# Side-chain replacements in a minibinder against a CoA-binding domain protein

The target is a CoA-binding domain protein from Bacillota. Its site consists mostly of loops and helices, where valines and prolines lie among polar and charged side chains.

Target sequence: MKGDLADFLQKKRWAVVGASRDPQKYGHRIYFQLKELGYEVYAVNPNCQKIDGDPCYPSLSALPVLPEVVNIVVPPQVAERVVEEAIRLGIKRIWLQPGTESSAALEAAEKAGIWVVYGQCVLLASKPEEG

Starting minibinder, 91 residues: SKYFSEEEKKERKELFEKAKKKFSDEEMEEKAKEYIKDYFDGYEDLEEEFLKNIKKILGKESSGKKLLEYLLNGELSNMYFDELYNFIFKN

In silico complex, binder last:
């Protein structure tokens, strides 16, 4: 099901799958921008234990609470696995960053009745336009 | 998208030709393996499955050159071109 940007952005509890300590990675910018904007953001990355002194969780299943929105900023092969996990957890909203989507991931989310945003960058959508 | 435009395909081919001039076969193999590891970023079972499948596709006598060419031609999509360039040429 096609997600609505305003509906997603008004949700407070987010997970960023692909959050990173590496400032050259989009997962770094997304994680910190959402935190700076006041979202409750959980970092998910199996290759990291902490980001900026906050816990980094190895998977969505390891999170202490169920996120309202999952932002996915990992490559398509990994994103397919993350979508499967989100389905098993009953997650309702997925945001696939540009370049992370695949036919398999989109079809699986559609079949599960998950609201999906794709082809839109959360960094741009979450900031007010400066024009 | 998982499919590249003709311009993107040309840029990737040019990148591969530059890599062949600068790096030995062993160096190209090392860079390709490092890229695959970074791509999967701790999803080790997916990394292992991908490596196994590449060996089946490229054959038993695959080389670092063949592996890097396979990656650059988009069979493992969606590292942006600038990131791929920096990964190959910057240490």

All structures and effects here come from comparing computed predictions, and none is measured.

At the start, binder Y39, F40, Y43 and L46 together cover target P46, P75, V78 and R81. Binder Y39 also hydrogen-bonds to target Q77, and binder D41 to target N45 and N47. Binder D38 and D45 form salt bridges with target K25 and R81, respectively. Each trial modifies the best design so far, called the reference.

## Trial 1: Y80→I

The binder with Y80→I is a weaker predicted hit than the reference. Binder Y80, in helix 5, only grazes target Y26, P98 and G99, yet the isoleucine variant cannot be placed with confidence. A branched aliphatic side chain may be a poor substitute for a ring here.

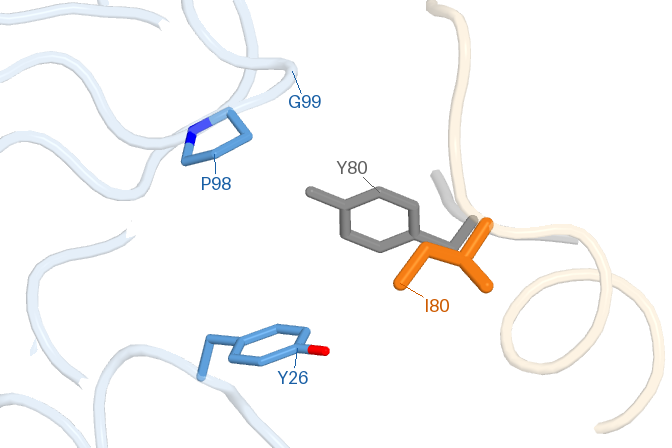
Y80→I laid onto the earlier pose, with the old side chain gray, the new one orange, and target Y26, P98 and G99 blue. Each close-up shows one of several predicted models, with close polar atoms joined by dashes; the text counts only contacts that most of the models share.

## Trial 2: F87→K

Judged against the reference, F87→K confers improved predicted binding. Neither side chain at this helix 5 position touches the target steadily, so contacts do not explain the gain. Lysine may simply suit a solvent-facing position better. The replacement is carried forward.

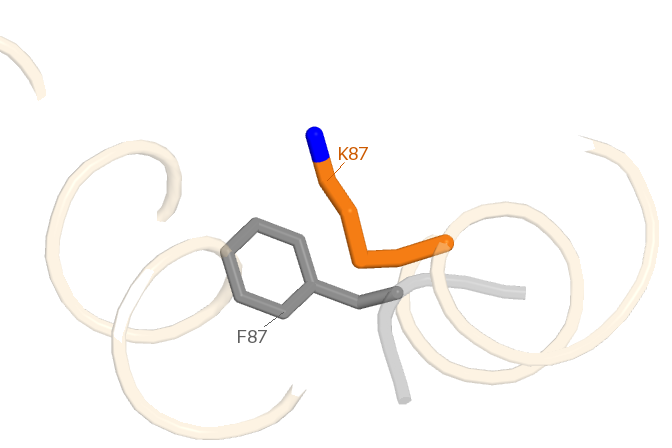
F87→K, with no target residue close enough to draw.

## Trial 3: D41→W

The loop replacement D41→W greatly weakens modelled binding. The hydrogen bonds to target N45 and N47 give way to packing against target V17, G18, N45, P46, V74 and V78. Meanwhile, binder D38, Y39 and Y43 lose interactions with target K25, Q77 and P46, respectively. The bulky indole apparently finds room at its neighbours' expense.

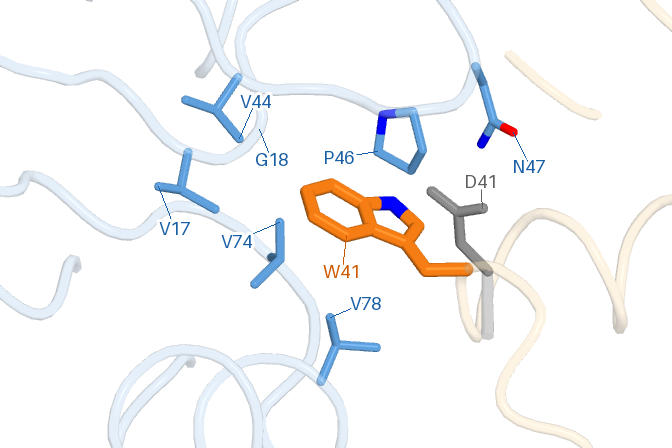
D41→W near target V17, P46, N47 and V78, with the old binder laid onto the new pose.

## Trial 4: K2→N, Y39→F and D41→S

Applied to the reference, K2→N, Y39→F and D41→S strongly disfavor predicted binding. No reliable pose emerges. Binder K2 has no steady contact to lose, but the other replacements remove the hydroxyl that bonds to target Q77 and the carboxylate that bonds to target N45 and N47. Either loss could matter, and the trial cannot separate them.

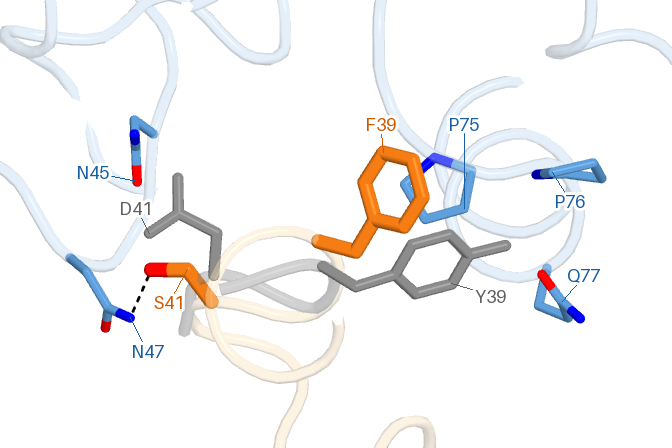
D41→S and Y39→F with target N45, N47, P75 and Q77.

## Trial 5: Y43→F

Relative to the reference, Y43→F makes the computed interaction weaker. Both rings at this loop position rest against target P46 and V78. The hydroxyl therefore seems to contribute, although the contacts do not show how.

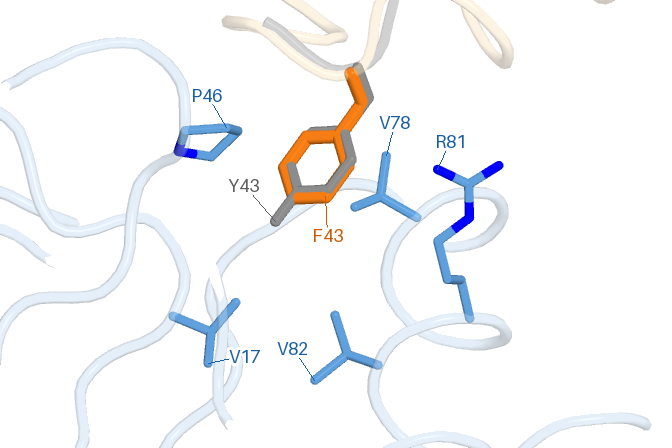
Y43→F beside target P46, V78 and R81.

## Trial 6: E47→F, I54→L and K87→F

In predicted binding, the variant with E47→F, I54→L and K87→F is severely impaired. None of these positions in helices 3 and 5 holds a steady target contact. Nevertheless the pose shifts, and binder Y39 and D41 lose their hydrogen bonds to target Q77 and N45, respectively. Undoing the earlier gain at binder position 87 may account for part of the drop.

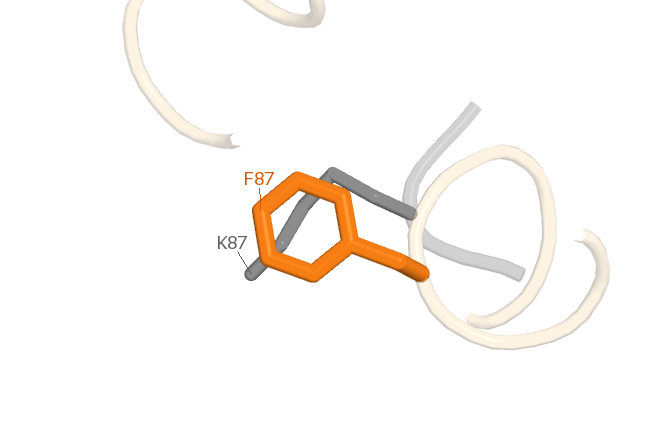
K87→F, with no target residue within drawing range.

## Trial 7: Y43→L

The binder with Y43→L is predicted to be a far weaker hit than the reference. Tyrosine lies against target P46 and V78, whereas leucine leaves the binder's placement uncertain. Hydrophobicity alone seems insufficient, perhaps because a flat ring fits better against proline.

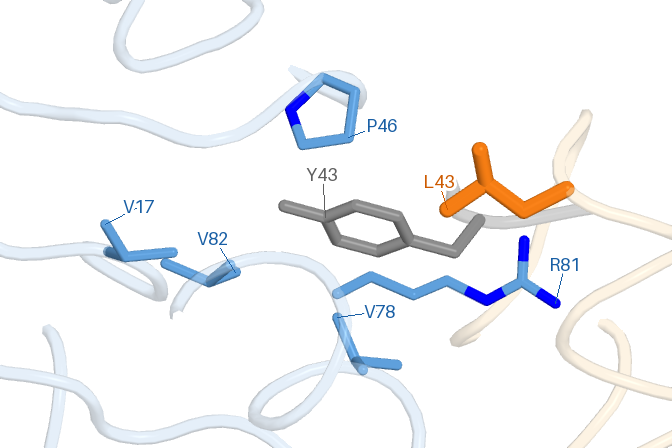
Y43→L with target V17, P46 and V78.

## Trial 8: S1→A, Y39→V and Y80→E

Judged against the reference, S1→A, Y39→V and Y80→E confer diminished modelled binding. Binder A1 gives up a faint contact with target E101, and binder V39 keeps target P75 but loses the hydrogen bond to Q77. In the reference, binder Y80 bonds to the backbone of target V74 and leans on P75, while glutamate only skims that area.

Binder E83 gains contact with target Y26, and binder D41 trades its bond to target N45 for packing on N47. Losing the aromatic rings plausibly outweighs the gains, though no replacement is isolated.

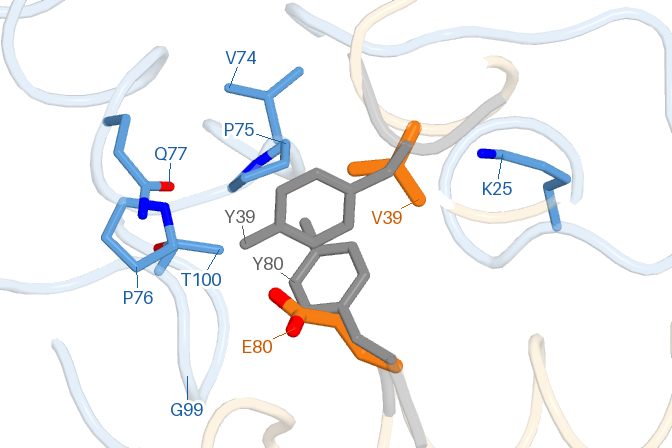
Y39→V and Y80→E around target V74, P75, P76 and Q77.

## Trial 9: E83→D

The helix 5 replacement E83→D weakens predicted binding. Glutamate lies against target K25, while aspartate makes no lasting contact. Since the charge is the same, shorter reach is the likely cause.

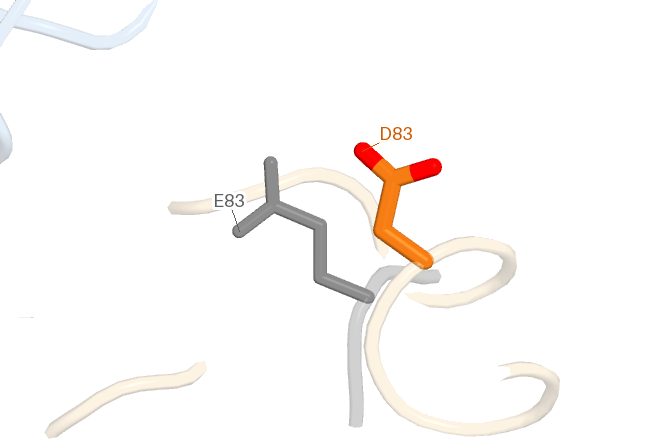
E83→D, with the old binder laid onto the new pose and no target residue near enough to draw.

## Trial 10: F40→I, Y43→L and S77→L

Applied to the reference, F40→I, Y43→L and S77→L heavily disfavor computed binding. Beforehand, binder F40 and Y43 share target V78, and binder S77 brushes target P98 and G99. Afterwards there is no dependable pose. Y43→L is very damaging alone and could explain the result, so the other replacements cannot be judged.

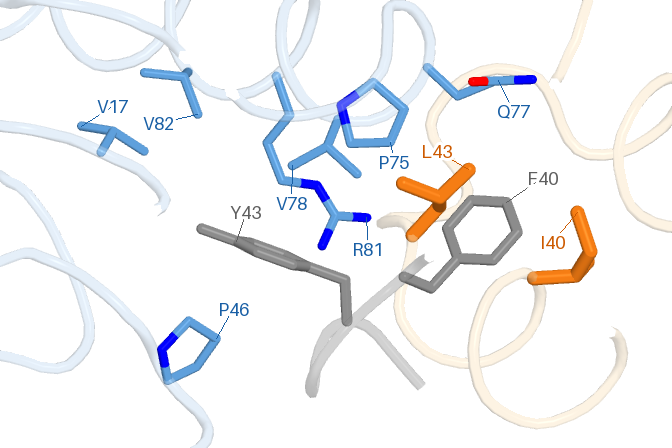
Y43→L and F40→I laid onto the earlier pose, near target P46, Q77 and V78.

## Trial 11: S1→K, L46→Y and M79→V

Relative to the reference, S1→K, L46→Y and M79→V make the predicted interaction much weaker. In the reference, binder L46 in helix 3 meets target V78 and R81, binder M79 in helix 5 meets target Y26 and V73, and binder S1 just reaches target E101. The variant cannot be positioned reliably. Crowding by tyrosine and lost reach with valine are both possible causes.

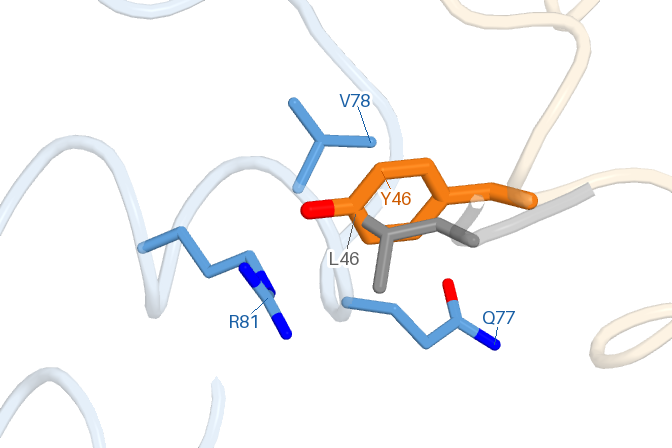
L46→Y beside target Q77, V78 and R81.

## Trial 12: D38→N

In modelled binding, the D38→N variant is essentially unchanged. Both residues at this helix 2 position make a backbone hydrogen bond to target K25, which suggests the negative charge is dispensable. The reference keeps aspartate.

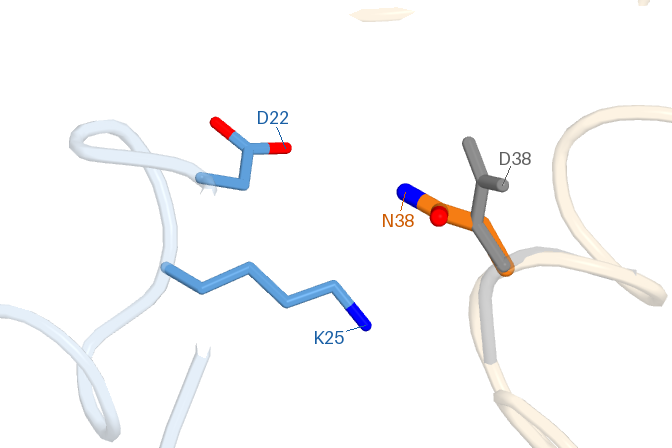
D38→N with target D22 and K25.

## Trial 13: K2→F

The binder with K2→F is a predicted hit comparable to the reference. This loop position has no steady target contact with either side chain. Binder E83 gains a hydrogen bond to the backbone of target Y26 without evident benefit, and the reference stands.

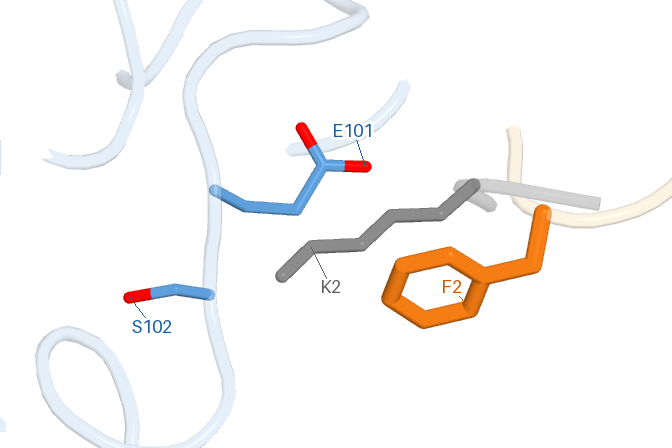
K2→F with target E101 and S102.

## Trial 14: Y80→F

Judged against the reference, Y80→F confers improved computed binding. The hydrogen bond to the backbone of target V74 disappears, and the ring now nestles against target V74 and T100 as well as P75. Binder E83 gains a bond to the backbone of target Y26, while binder Y39 loses its bond to target Q77.

Given the isoleucine result, this spot appears to favor an aromatic ring, with close packing worth more than the hydroxyl. The variant becomes the reference.

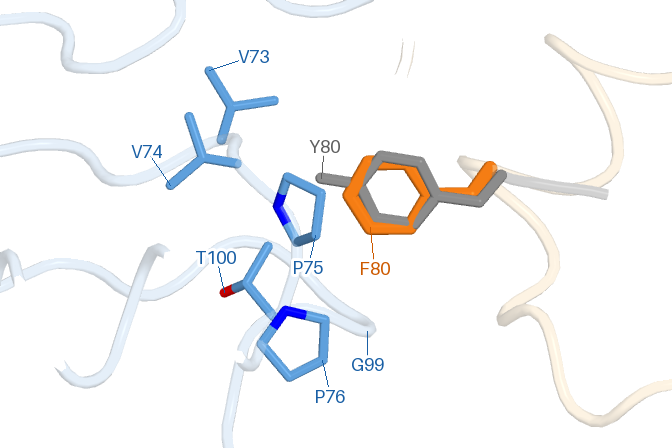
Y80→F among target V74, P75 and T100.

## Trial 15: F4→L, Y35→F and D82→E

The combined replacements F4→L, Y35→F and D82→E strengthen predicted binding. Binder positions 4 and 35 lack steady target contacts before and after. In helix 5, binder E82 keeps aspartate's hydrogen bond to target Y26 and adds packing against it. The extra methylene is a plausible source of the gain, but it is not tested alone. All three are carried forward.

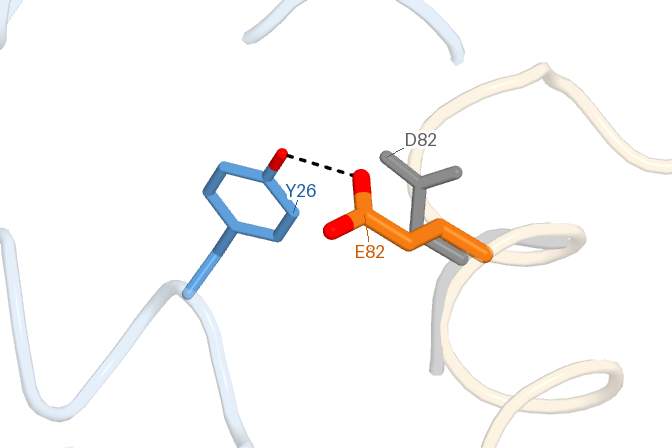
D82→E beside target Y26.

## Trial 16: D38→K

Applied to the reference, D38→K sharply disfavors modelled binding. The backbone hydrogen bond to target K25 is lost, binder E82 releases target Y26, and binder D41 loses its bond to target N45. New hydrogen bonds to target N47, Q77 and G99 do not compensate. Because neutral asparagine is tolerated, repulsion from target K25 is a reasonable inference.

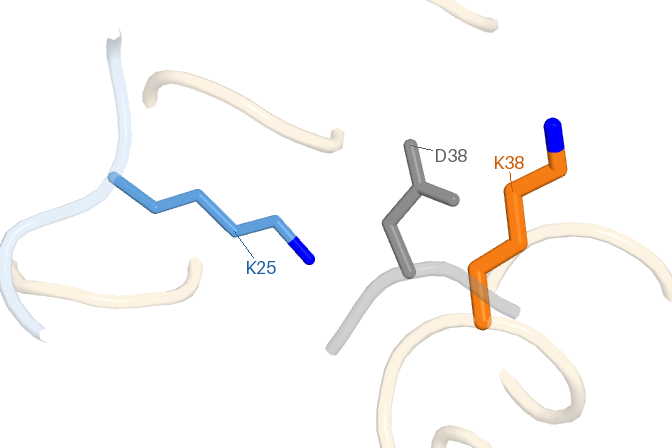
D38→K with target K25.

## Trial 17: Y43→H

Relative to the reference, Y43→H makes the expected interaction weaker. Histidine still touches target P46 and V78, but binder F40 slips off target V78 while binder L46 picks up target Q77. The smaller, more polar ring may support the surrounding packing less well.

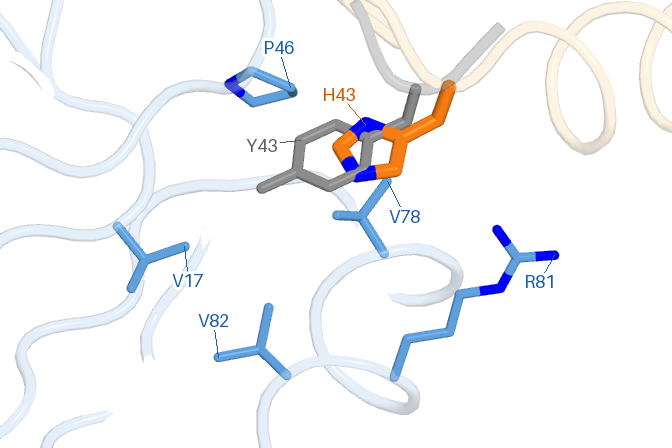
Y43→H near target P46, V78 and V82.

## Trial 18: S77→Q

In predicted binding, the S77→Q variant is impaired. Serine and glutamine in this binder loop both sit against target G99, so the contacts leave the loss unexplained. The reference keeps serine.

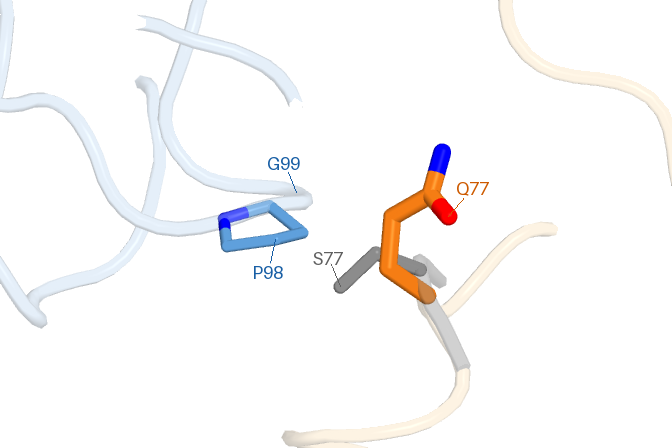
Binder S77→Q beside target P98 and G99.

## The final design and what the target favors

The best design is the trial 15 variant, which carries F4→L, Y35→F, Y80→F, D82→E and F87→K. Its predicted binding is far better than the starting design's, and its interface is modelled with confidence.

Final sequence: SKYLSEEEKKERKELFEKAKKKFSDEEMEEKAKEFIKDYFDGYEDLEEEFLKNIKKILGKESSGKKLLEYLLNGELSNMFFEELYNKIFKN

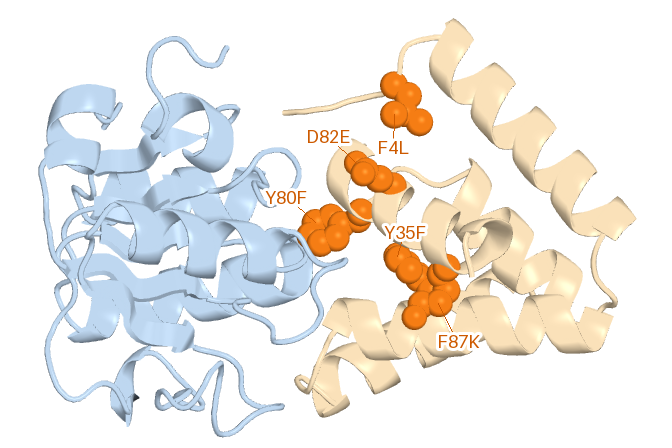
The final complex, with the target pale blue, the binder pale orange, and side chains that differ from the start as orange spheres.

The predictions favor aromatic packing over the target's prolines and valines. Of the residues tried, tyrosine does best at binder position 43, against target P46 and V78, and phenylalanine at binder position 80, against target V74, P75 and T100. Binder Y39, F40, L46 and M79 extend this packing, though none is tested alone.

Around it, the predictions favor acidic side chains of suitable length. Binder D41 engages target K25, N45 and N47, while binder E82 and E83 reach target Y26 and K25. The salt bridge from binder D45 to target R81 is present but untested. Binder position 38 accepts aspartate or asparagine, position 77 does better with serine than glutamine, and position 87, away from the interface, with lysine than phenylalanine.

In the binder, the predictions argue against positive charge at position 38, great bulk at 41, an aliphatic side chain at 43 or 80, and a shorter acid at 83.